The target is a DUF4326 domain-containing protein from Hyphomicrobiales: MNDAPRPVRLRLSRAKGFNLQECARSVNGLPAVNCARPGPFGNPFVIGEKPAWPFTEFTPKRVETAEEAVALFRRALVKRAATNDASIDAIVSLRGKNLACWCAMGEPCHADVLLELANLPICEEVAP

The starting design is a 64-residue minibinder: QPPISFPDFLREIRSFKSSRALKAYLRSDRFRRRASQFTSEDARDYILFVTALRLRELRLAEAQ

This is the structural model for those sequences.
């Protein structure tokens, strides 16, 4: 049996008394990271808006759907990680942590992309 | 060339023990042929990310 809890996507709430870390602890005991804008893990592709340069590289027009916003986020994130060590280190720092955003559970969310990439299996040990 | 499963392909990429060897593999016909078996955008994203992650791990280990 796998004893380690599986990190999950959490939904932020404006309800009085909501505390993200208490919510995460009650769900599975793991810490949580807020991935909503304007934080460093926020999605720069906003429904109803044209992206700002340099994200115009991925689309020059208004983002229309949540699915589109998440697909653009995935593409931009992977491209940046492939060419920028700080970007890949930032994603790795999310491993084993619950990730939160305002998106409704079951709806497309960029935090789901971060969750997936941060928690990819590492099969081979790197000798010190 | 026998076909390789996607999990085994990712495992092969992760198995390299030096950045020099991994870089040489990435330039090889073997890598090109195996990568071409997986055409979905998700698979391509995984290959790119796993490659970048393994190179980062190796460079960090080698820099000590």
């Amino acid at each position: 049996m796998n004893d380690a809890p599986r990190p999950v996507r959490l939904r932020l709430s404006r309800a009085k008394g909501f505390n993200l870390q208490e919510c995460a602890r009650s769900v599975n005991g793991l810490p949580a990271v807020n991935c909503a804008r304007p934080g460093p893990f926020g999605n720069p592709f906003v429904i109803g808006e044209k992206p700002a340069w340099p994200f115009t590289e991925f689309t020059p027009k208004r983002v229309e759907t949540a699915e589109e916003a998440v697909a653009l986020f995935r593409r931009a994130l992977v491209k940046r990680a492939a060419t920028n060590d700080a970007s890949i280190d930032a994603i790795v720092s999310l491993r084993g942590k619950n990730l939160a955003c305002w998106c409704a559970m079951g709806e497309p969310c960029h935090a789901d992309v971060l969750l997936e990439l941060a928690n990819l299996p590492i099969c081979e040990e790197v000798a010190p | 060339q026998p076909p390789i499963s996607f999990p085994d392909f990712l495992r092969e990429i992760r198995s390299f023990k030096s950045s020099r060897a991994l870089k040489a593999y990435l330039r090889s016909d073997r890598f090109r042929r195996r990568a071409s078996q997986f055409t979905s955008e998700d698979a391509r994203d995984y290959i790119l990310f796993v490659t970048a992650l393994r190179l980062r791990e190796l460079r960090l280990a080698e820099a000590q």

The target site runs along a helical surface from R74 to V92, taking in L117 and the loop from L120 to V126. It mixes nonpolar side chains with charged ones, and the binder meets it mainly with helix 4. Residues numbered up to 64 below are the binder's, and all higher ones are the target's. Every structure and outcome here is a computer prediction, not a laboratory measurement.

Problem 1. In the binder, D45 lies against the target's R74 and V78, while A61 only grazes V126. How does D45Y/A61R compare with the starting design?

Solution. The two are about level in silico, so the start remains the running best. The binder shifts, with Y45 against K79 and R61 brushing I122. Binder D42 takes over from E41 as the partner of target R75, and such exchanges may roughly cancel.

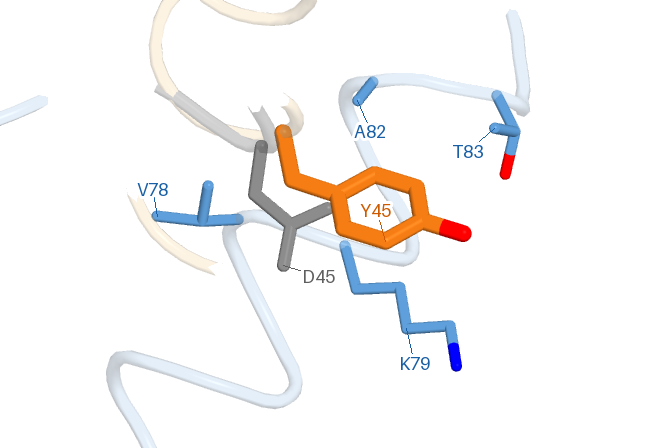
D45Y near target V78, K79, A82 and T83, with the old binder overlaid on the new pose; in close-ups the old side chain is gray, the new one orange and the target blue. These views use one predicted model apiece and draw its polar contacts as dashes; the description keeps to bonds found in a majority of the models.

Problem 2. Binder L48 touches V78 and A82, and F49 sits among A81, I88, I91, L117 and L120. What does L48F/F49S do?

Solution. It underperforms the running best by a wide margin in silico, and the binder cannot be placed reliably. A small, polar serine probably leaves the nonpolar patch uncovered, though the bulkier F48 may share the blame.

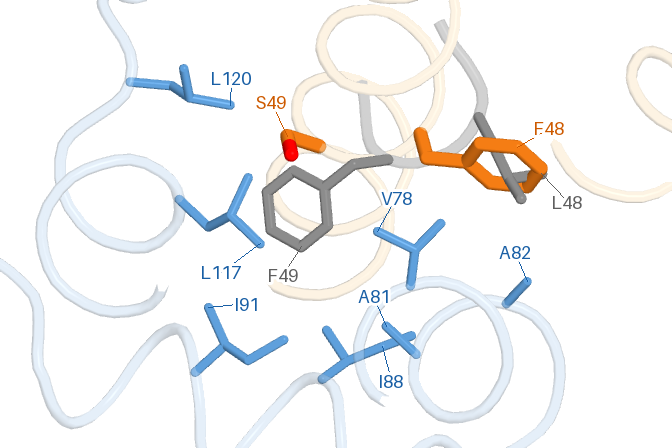
F49S and L48F with target V78, A81, A82, I88, I91, L117 and L120.

Problem 3. L48M/F49M puts flexible, nonpolar methionines in place of the leucine beside V78 and A82 and the ring among A81, I88, I91, L117 and L120. How does it fare?

Solution. This pair underperforms in silico. M48 keeps only V78, and M49 touches V78, A81 and L117 but misses I88, I91 and L120. Thinner coverage may be the cost in this setting, although neither edit is tested alone here.

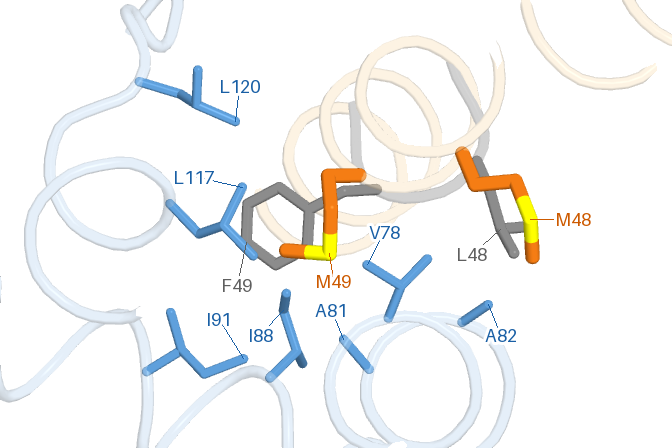
F49M and L48M beside target V78, A81, A82, I88, I91, L117 and L120.

Problem 4. Binder R56 rests against D85 and I88 and forms salt bridges with both D85 and D89. What follows from R56K?

Solution. In silico, the lysine underperforms. It still touches D85 and I88 but bridges only to D89. Arginine's broad charged group can span two carboxylates more easily, which may matter while the only other bridge to D85 comes from binder R59.

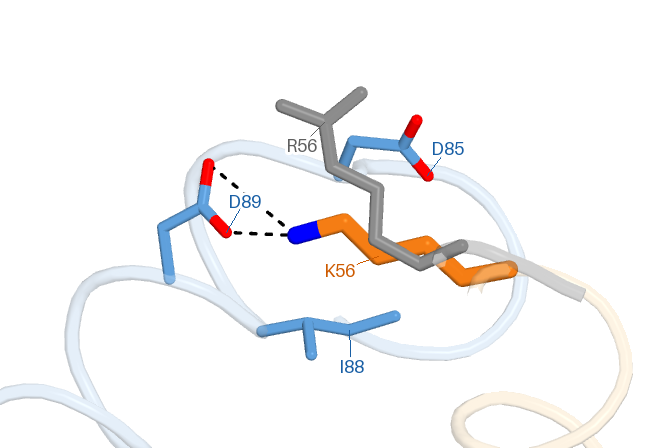
R56K with target D85, I88 and D89.

Problem 5. Binder D42 pairs with R74, and R56 with D85 and D89. What is the outcome of D42W/R56K?

Solution. The variant underperforms in silico. W42 leans on R74, whose salt bridge passes to binder D45, and K56 again bridges only to D89. Binder L48 and A52 lose A82, and L53 loses I88. R56K alone already falls short, so the tryptophan's own effect is unclear.

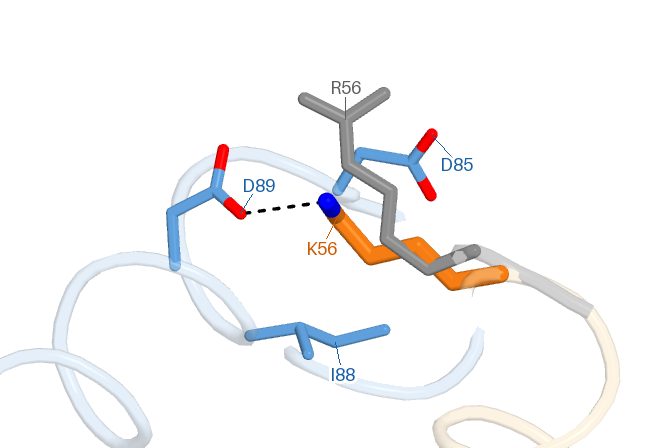
R56K in the double variant, next to target D85, I88 and D89.

Problem 6. Binder Y46 hydrogen-bonds to E116 and lies against E116 and L117. How does Y46E compare?

Solution. It outperforms the start in silico and becomes the running best. E46 gives up the tyrosine's contacts and sits near the similarly negative E116, so local chemistry does not explain the gain. Elsewhere, binder R14 settles against P121 and E57 against I122, perhaps reflecting a better fit along the target's loop.

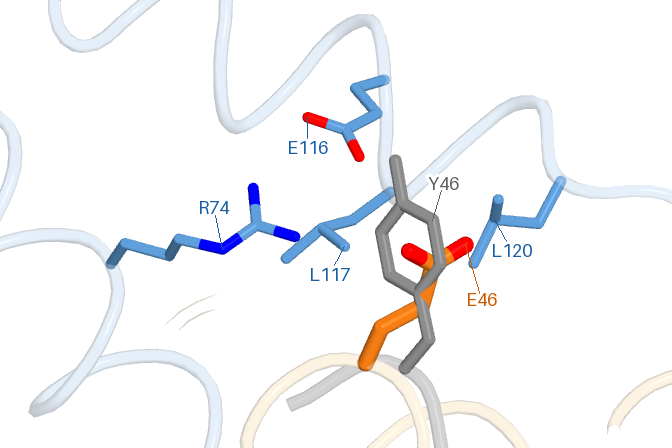
Y46E with target R74, E116, L117 and L120.

Problem 7. With E46 in place, binder D45 touches R75 and V78, and A52 touches A82. What does D45N/A52R bring?

Solution. The pair outperforms the running best in silico, and both edits carry forward. The binder shifts, setting N45 against K79 and A82. R52 stretches along A82, T83 and I88 to a salt bridge with D85, while E46 no longer crowds E116. Arginine's long stem and positive tip suit this partly nonpolar, partly acidic surface, but the credit cannot be divided between the edits.

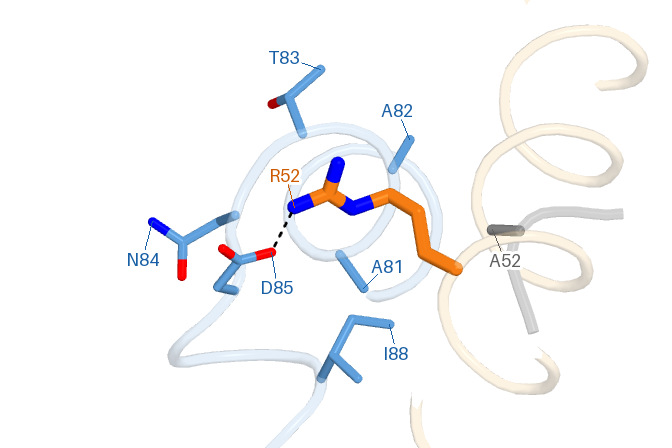
A52R with target A81, A82, T83, N84, D85 and I88.

Problem 8. Binder L48 now touches just A82, and E57 forms a salt bridge with R95. How does L48I/E57L do?

Solution. It underperforms heavily in silico. The binder adopts another pose altogether, with I48 at I122 and L57 against V78, A81 and L117. The new leucine may compete for the nonpolar patch that F49 normally covers, though the branched I48 could also contribute.

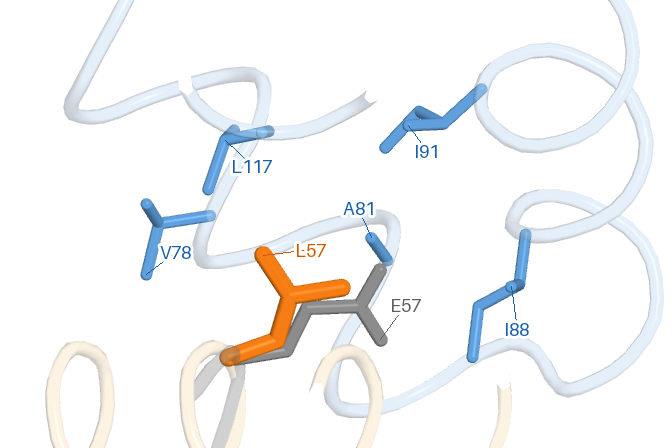
E57L with target V78, A81, I88, I91 and L117, the old binder overlaid on the new pose.

Problem 9. R11, in binder helix 1, touches C123, and L53 touches I88. What happens with R11E/L53F?

Solution. The result underperforms the running best severely in silico. F53 reaches I88, V92 and A118, but E11 only skims P121 and C123, and binder R14 loses its hydrogen bonds to the backbone of L120 and P121. Either the charge reversal or the larger ring could be loosening helix 1 from the loop.

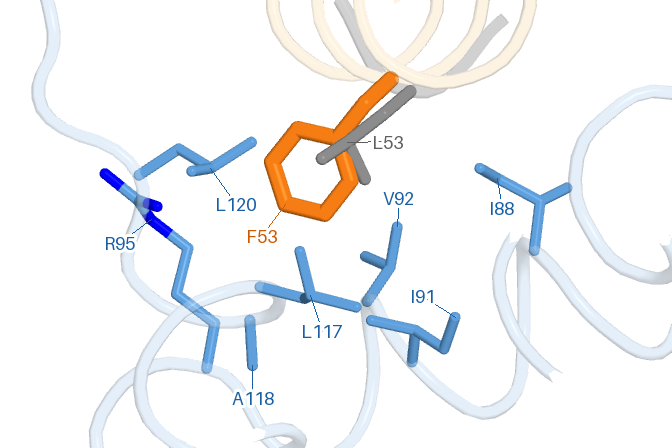
L53F with target I88, I91, V92, R95, L117, A118 and L120.

Problem 10. Binder T51, in helix 4, has no consistent partner on the target. What is the effect of T51V?

Solution. It ties with the running best in silico and is not kept. V51 also stays clear of the target, so trading a hydroxyl for a methyl probably matters little to the interface.

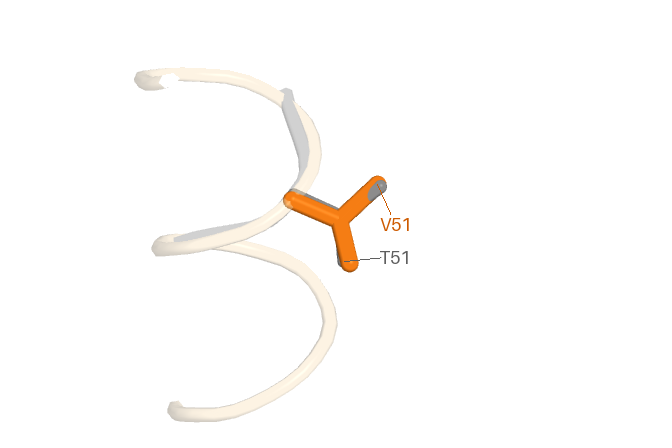
T51V, with no target residue near enough to draw.

Problem 11. Binder F49 now touches V78, A81, I88, I91 and L117, while R56 touches I88 and bridges to D89. How does F49M/R56K fare in this setting?

Solution. It outperforms in silico, and both edits join the running best. M49 covers V78, A81 and L117, and K56 keeps I88 and the D89 bridge while adding V92. Binder L53 picks up I91, and N45 picks up V78.

Both edits appeared in losing variants earlier. A plausible difference is that R52 now serves D85, leaving lysine no second bridge to lose, while binder neighbors cover the isoleucines that M49 misses. Which edit drives the gain is unresolved.

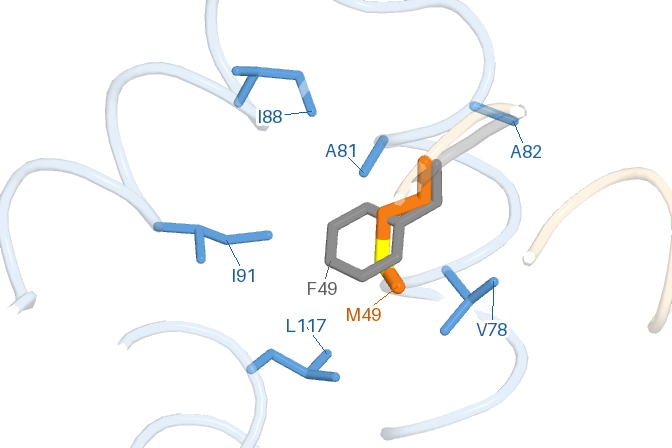
F49M with target V78, A81, A82, I88, I91 and L117.

Problem 12. Binder R52 hydrogen-bonds to the backbone of A81 and T83, touches A82, T83 and I88, and bridges to D85. L60 just brushes V92. What does R52L/L60F do?

Solution. In silico it underperforms drastically, and no dependable pose emerges. A leucine side chain can supply neither the hydrogen bonds nor the salt bridge, making R52L the likelier cause, though L60F is not cleared.

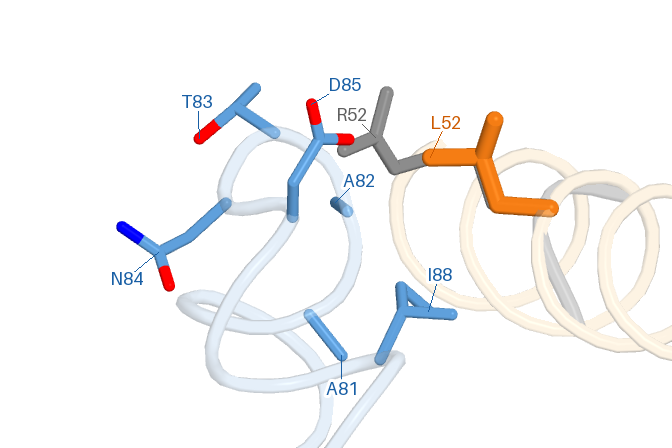
R52L with target A81, A82, T83, N84, D85 and I88, the variant overlaid on the earlier design's pose.

Problem 13. P2 and S40 lie in binder loops, without lasting target contacts. How does P2D/S40T compare?

Solution. It matches the running best in silico, which stays unchanged. Neither new residue engages the target, and a new contact between binder R30 and target P128 brings no evident benefit.

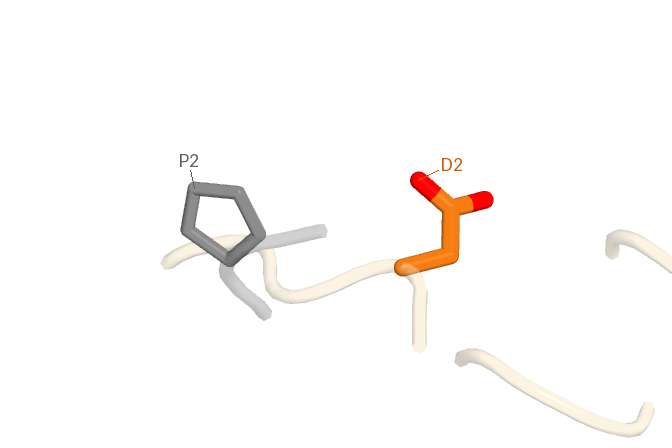
P2D, with the old binder overlaid on the new pose and no target residue within drawing range.

Problem 14. Binder R14 lies against L120 and hydrogen-bonds to the P121 backbone, while R52 engages A81, A82, T83, D85 and I88. What comes of R14M/R52L?

Solution. It underperforms by far in silico, and the binder's position is uncertain. Both nonpolar replacements remove hydrogen bonds to the target's backbone. The shared R52L links this outcome to trial 12 and suggests that R52 is an anchor, but the cost of R14M remains unknown.

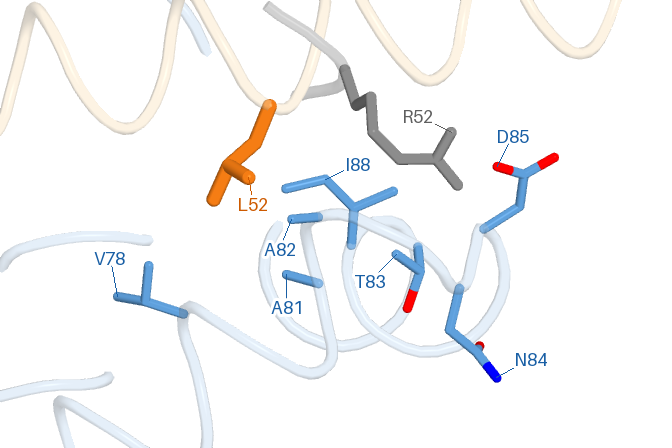
R52L with target V78, A81, A82, T83, N84, D85 and I88.

Problem 15. Binder N45 sits against V78, K79 and A82. How does N45K fare?

Solution. This single edit underperforms sharply in silico. K45 still touches K79 and A82 but loses V78, and it brings a positive charge up to that of K79. Binder R14 also loses its hydrogen bond to P121. Repulsion is a likely cause, since the variants with neutral tyrosine or asparagine here show no such drop.

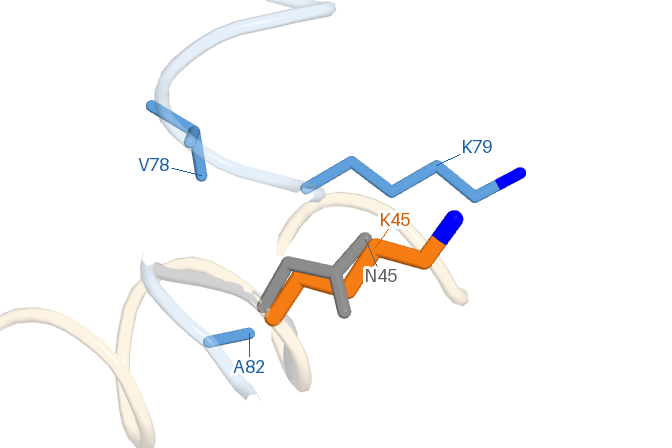
N45K with target V78, K79 and A82.

Problem 16. Binder L48 touches only A82. What does L48M do on its own?

Solution. The outcome is essentially unchanged in silico, and L48 stays. M48 makes the same contact, suggesting that either nonpolar side chain can cover this small alanine.

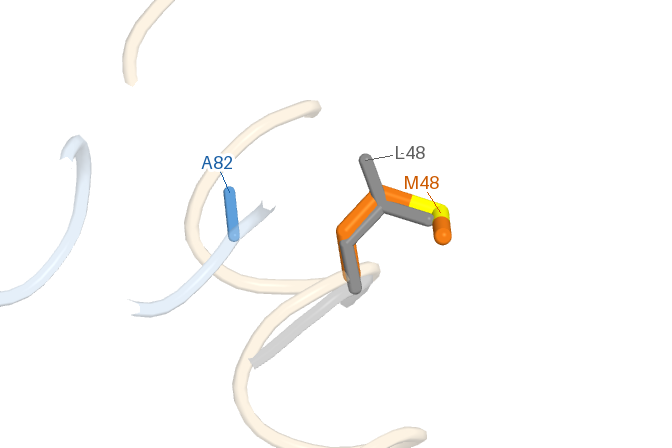
L48M with target A82.

Problem 17. Binder R44 has no stable contact with the target, and L48 meets A82. What about R44M/L48M?

Solution. The variant is on a par with the running best in silico and is set aside. M44 stays out of the interface and M48 keeps A82. Since L48M alone is neutral, the charge at position 44 appears dispensable.

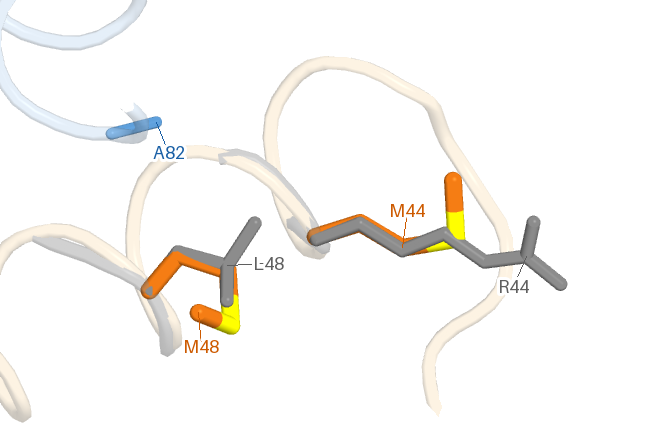
L48M and R44M with target A82.

Problem 18. Binder L48 touches A82, and E57 bridges to R95. How does L48M/E57T compare?

Solution. They finish about even in silico, leaving the running best in place. M48 holds A82, while T57 trades the salt bridge for contact with I122. Binder R54 gains a hydrogen bond to the I122 backbone and E46 reaches V78, but R14 loses its bond to P121. The R95 bridge thus seems replaceable, so its loss alone probably does not explain trial 8.

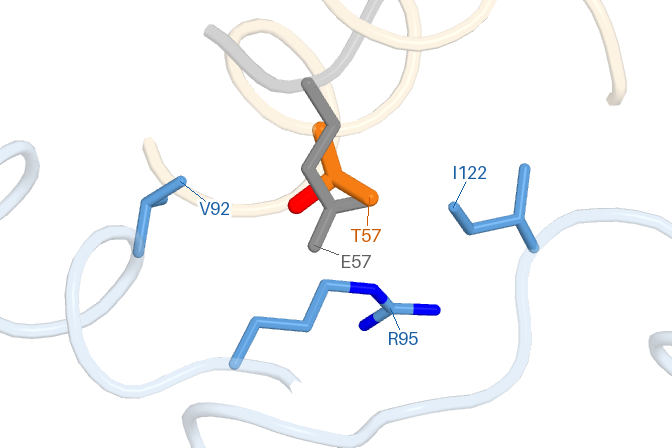
E57T with target V92, R95 and I122.

The overall best comes from trial 11 and carries D45N/Y46E/F49M/A52R/R56K. It far outperforms the start in silico, with a confidently predicted interface.

Its sequence is: QPPISFPDFLREIRSFKSSRALKAYLRSDRFRRRASQFTSEDARNEILMVTRLRLKELRLAEAQ

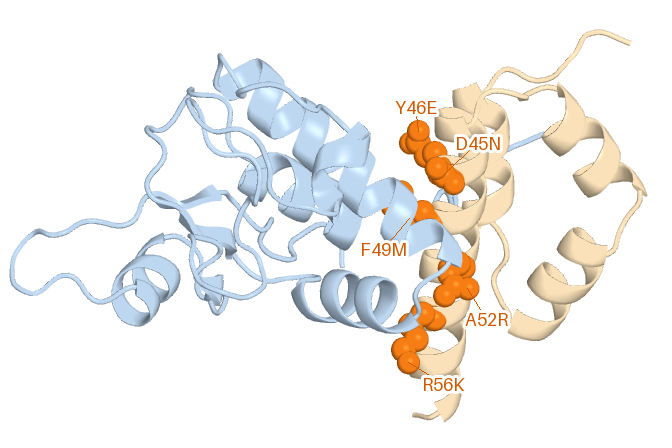
The whole final complex, with the target pale blue, the binder pale orange and side chains that differ from the start shown as orange spheres.

For this target, the predictions favor a helix with a nonpolar center and complementary charges around it. Binder position 49 suits a sizable nonpolar side chain over V78, A81 and L117, with leucine at 53 covering I88 and I91, and leucine or methionine at 48 over A82. Arginine at 52 appears central, joining D85 to backbone hydrogen bonds at A81 and T83. With that arginine present, lysine at 56 serves D89.

The favored design also has neutral asparagine at 45 beside target K79, and binder E41 and D42 pair with K79 and R75. Glutamate is preferred to tyrosine at 46, for reasons the contacts leave open. Binder R11, R14 and R54 hold the loop from L120 to C123, and position 57 accepts glutamate or threonine.

The clearest thing to avoid is lysine at 45. Serine at 49, leucine at 52 or 57, and the R11E/L53F pair also belong to much poorer predictions, though none of these edits is tested alone. The edits tried at positions 2, 40, 44 and 51, away from the target, make little predicted difference.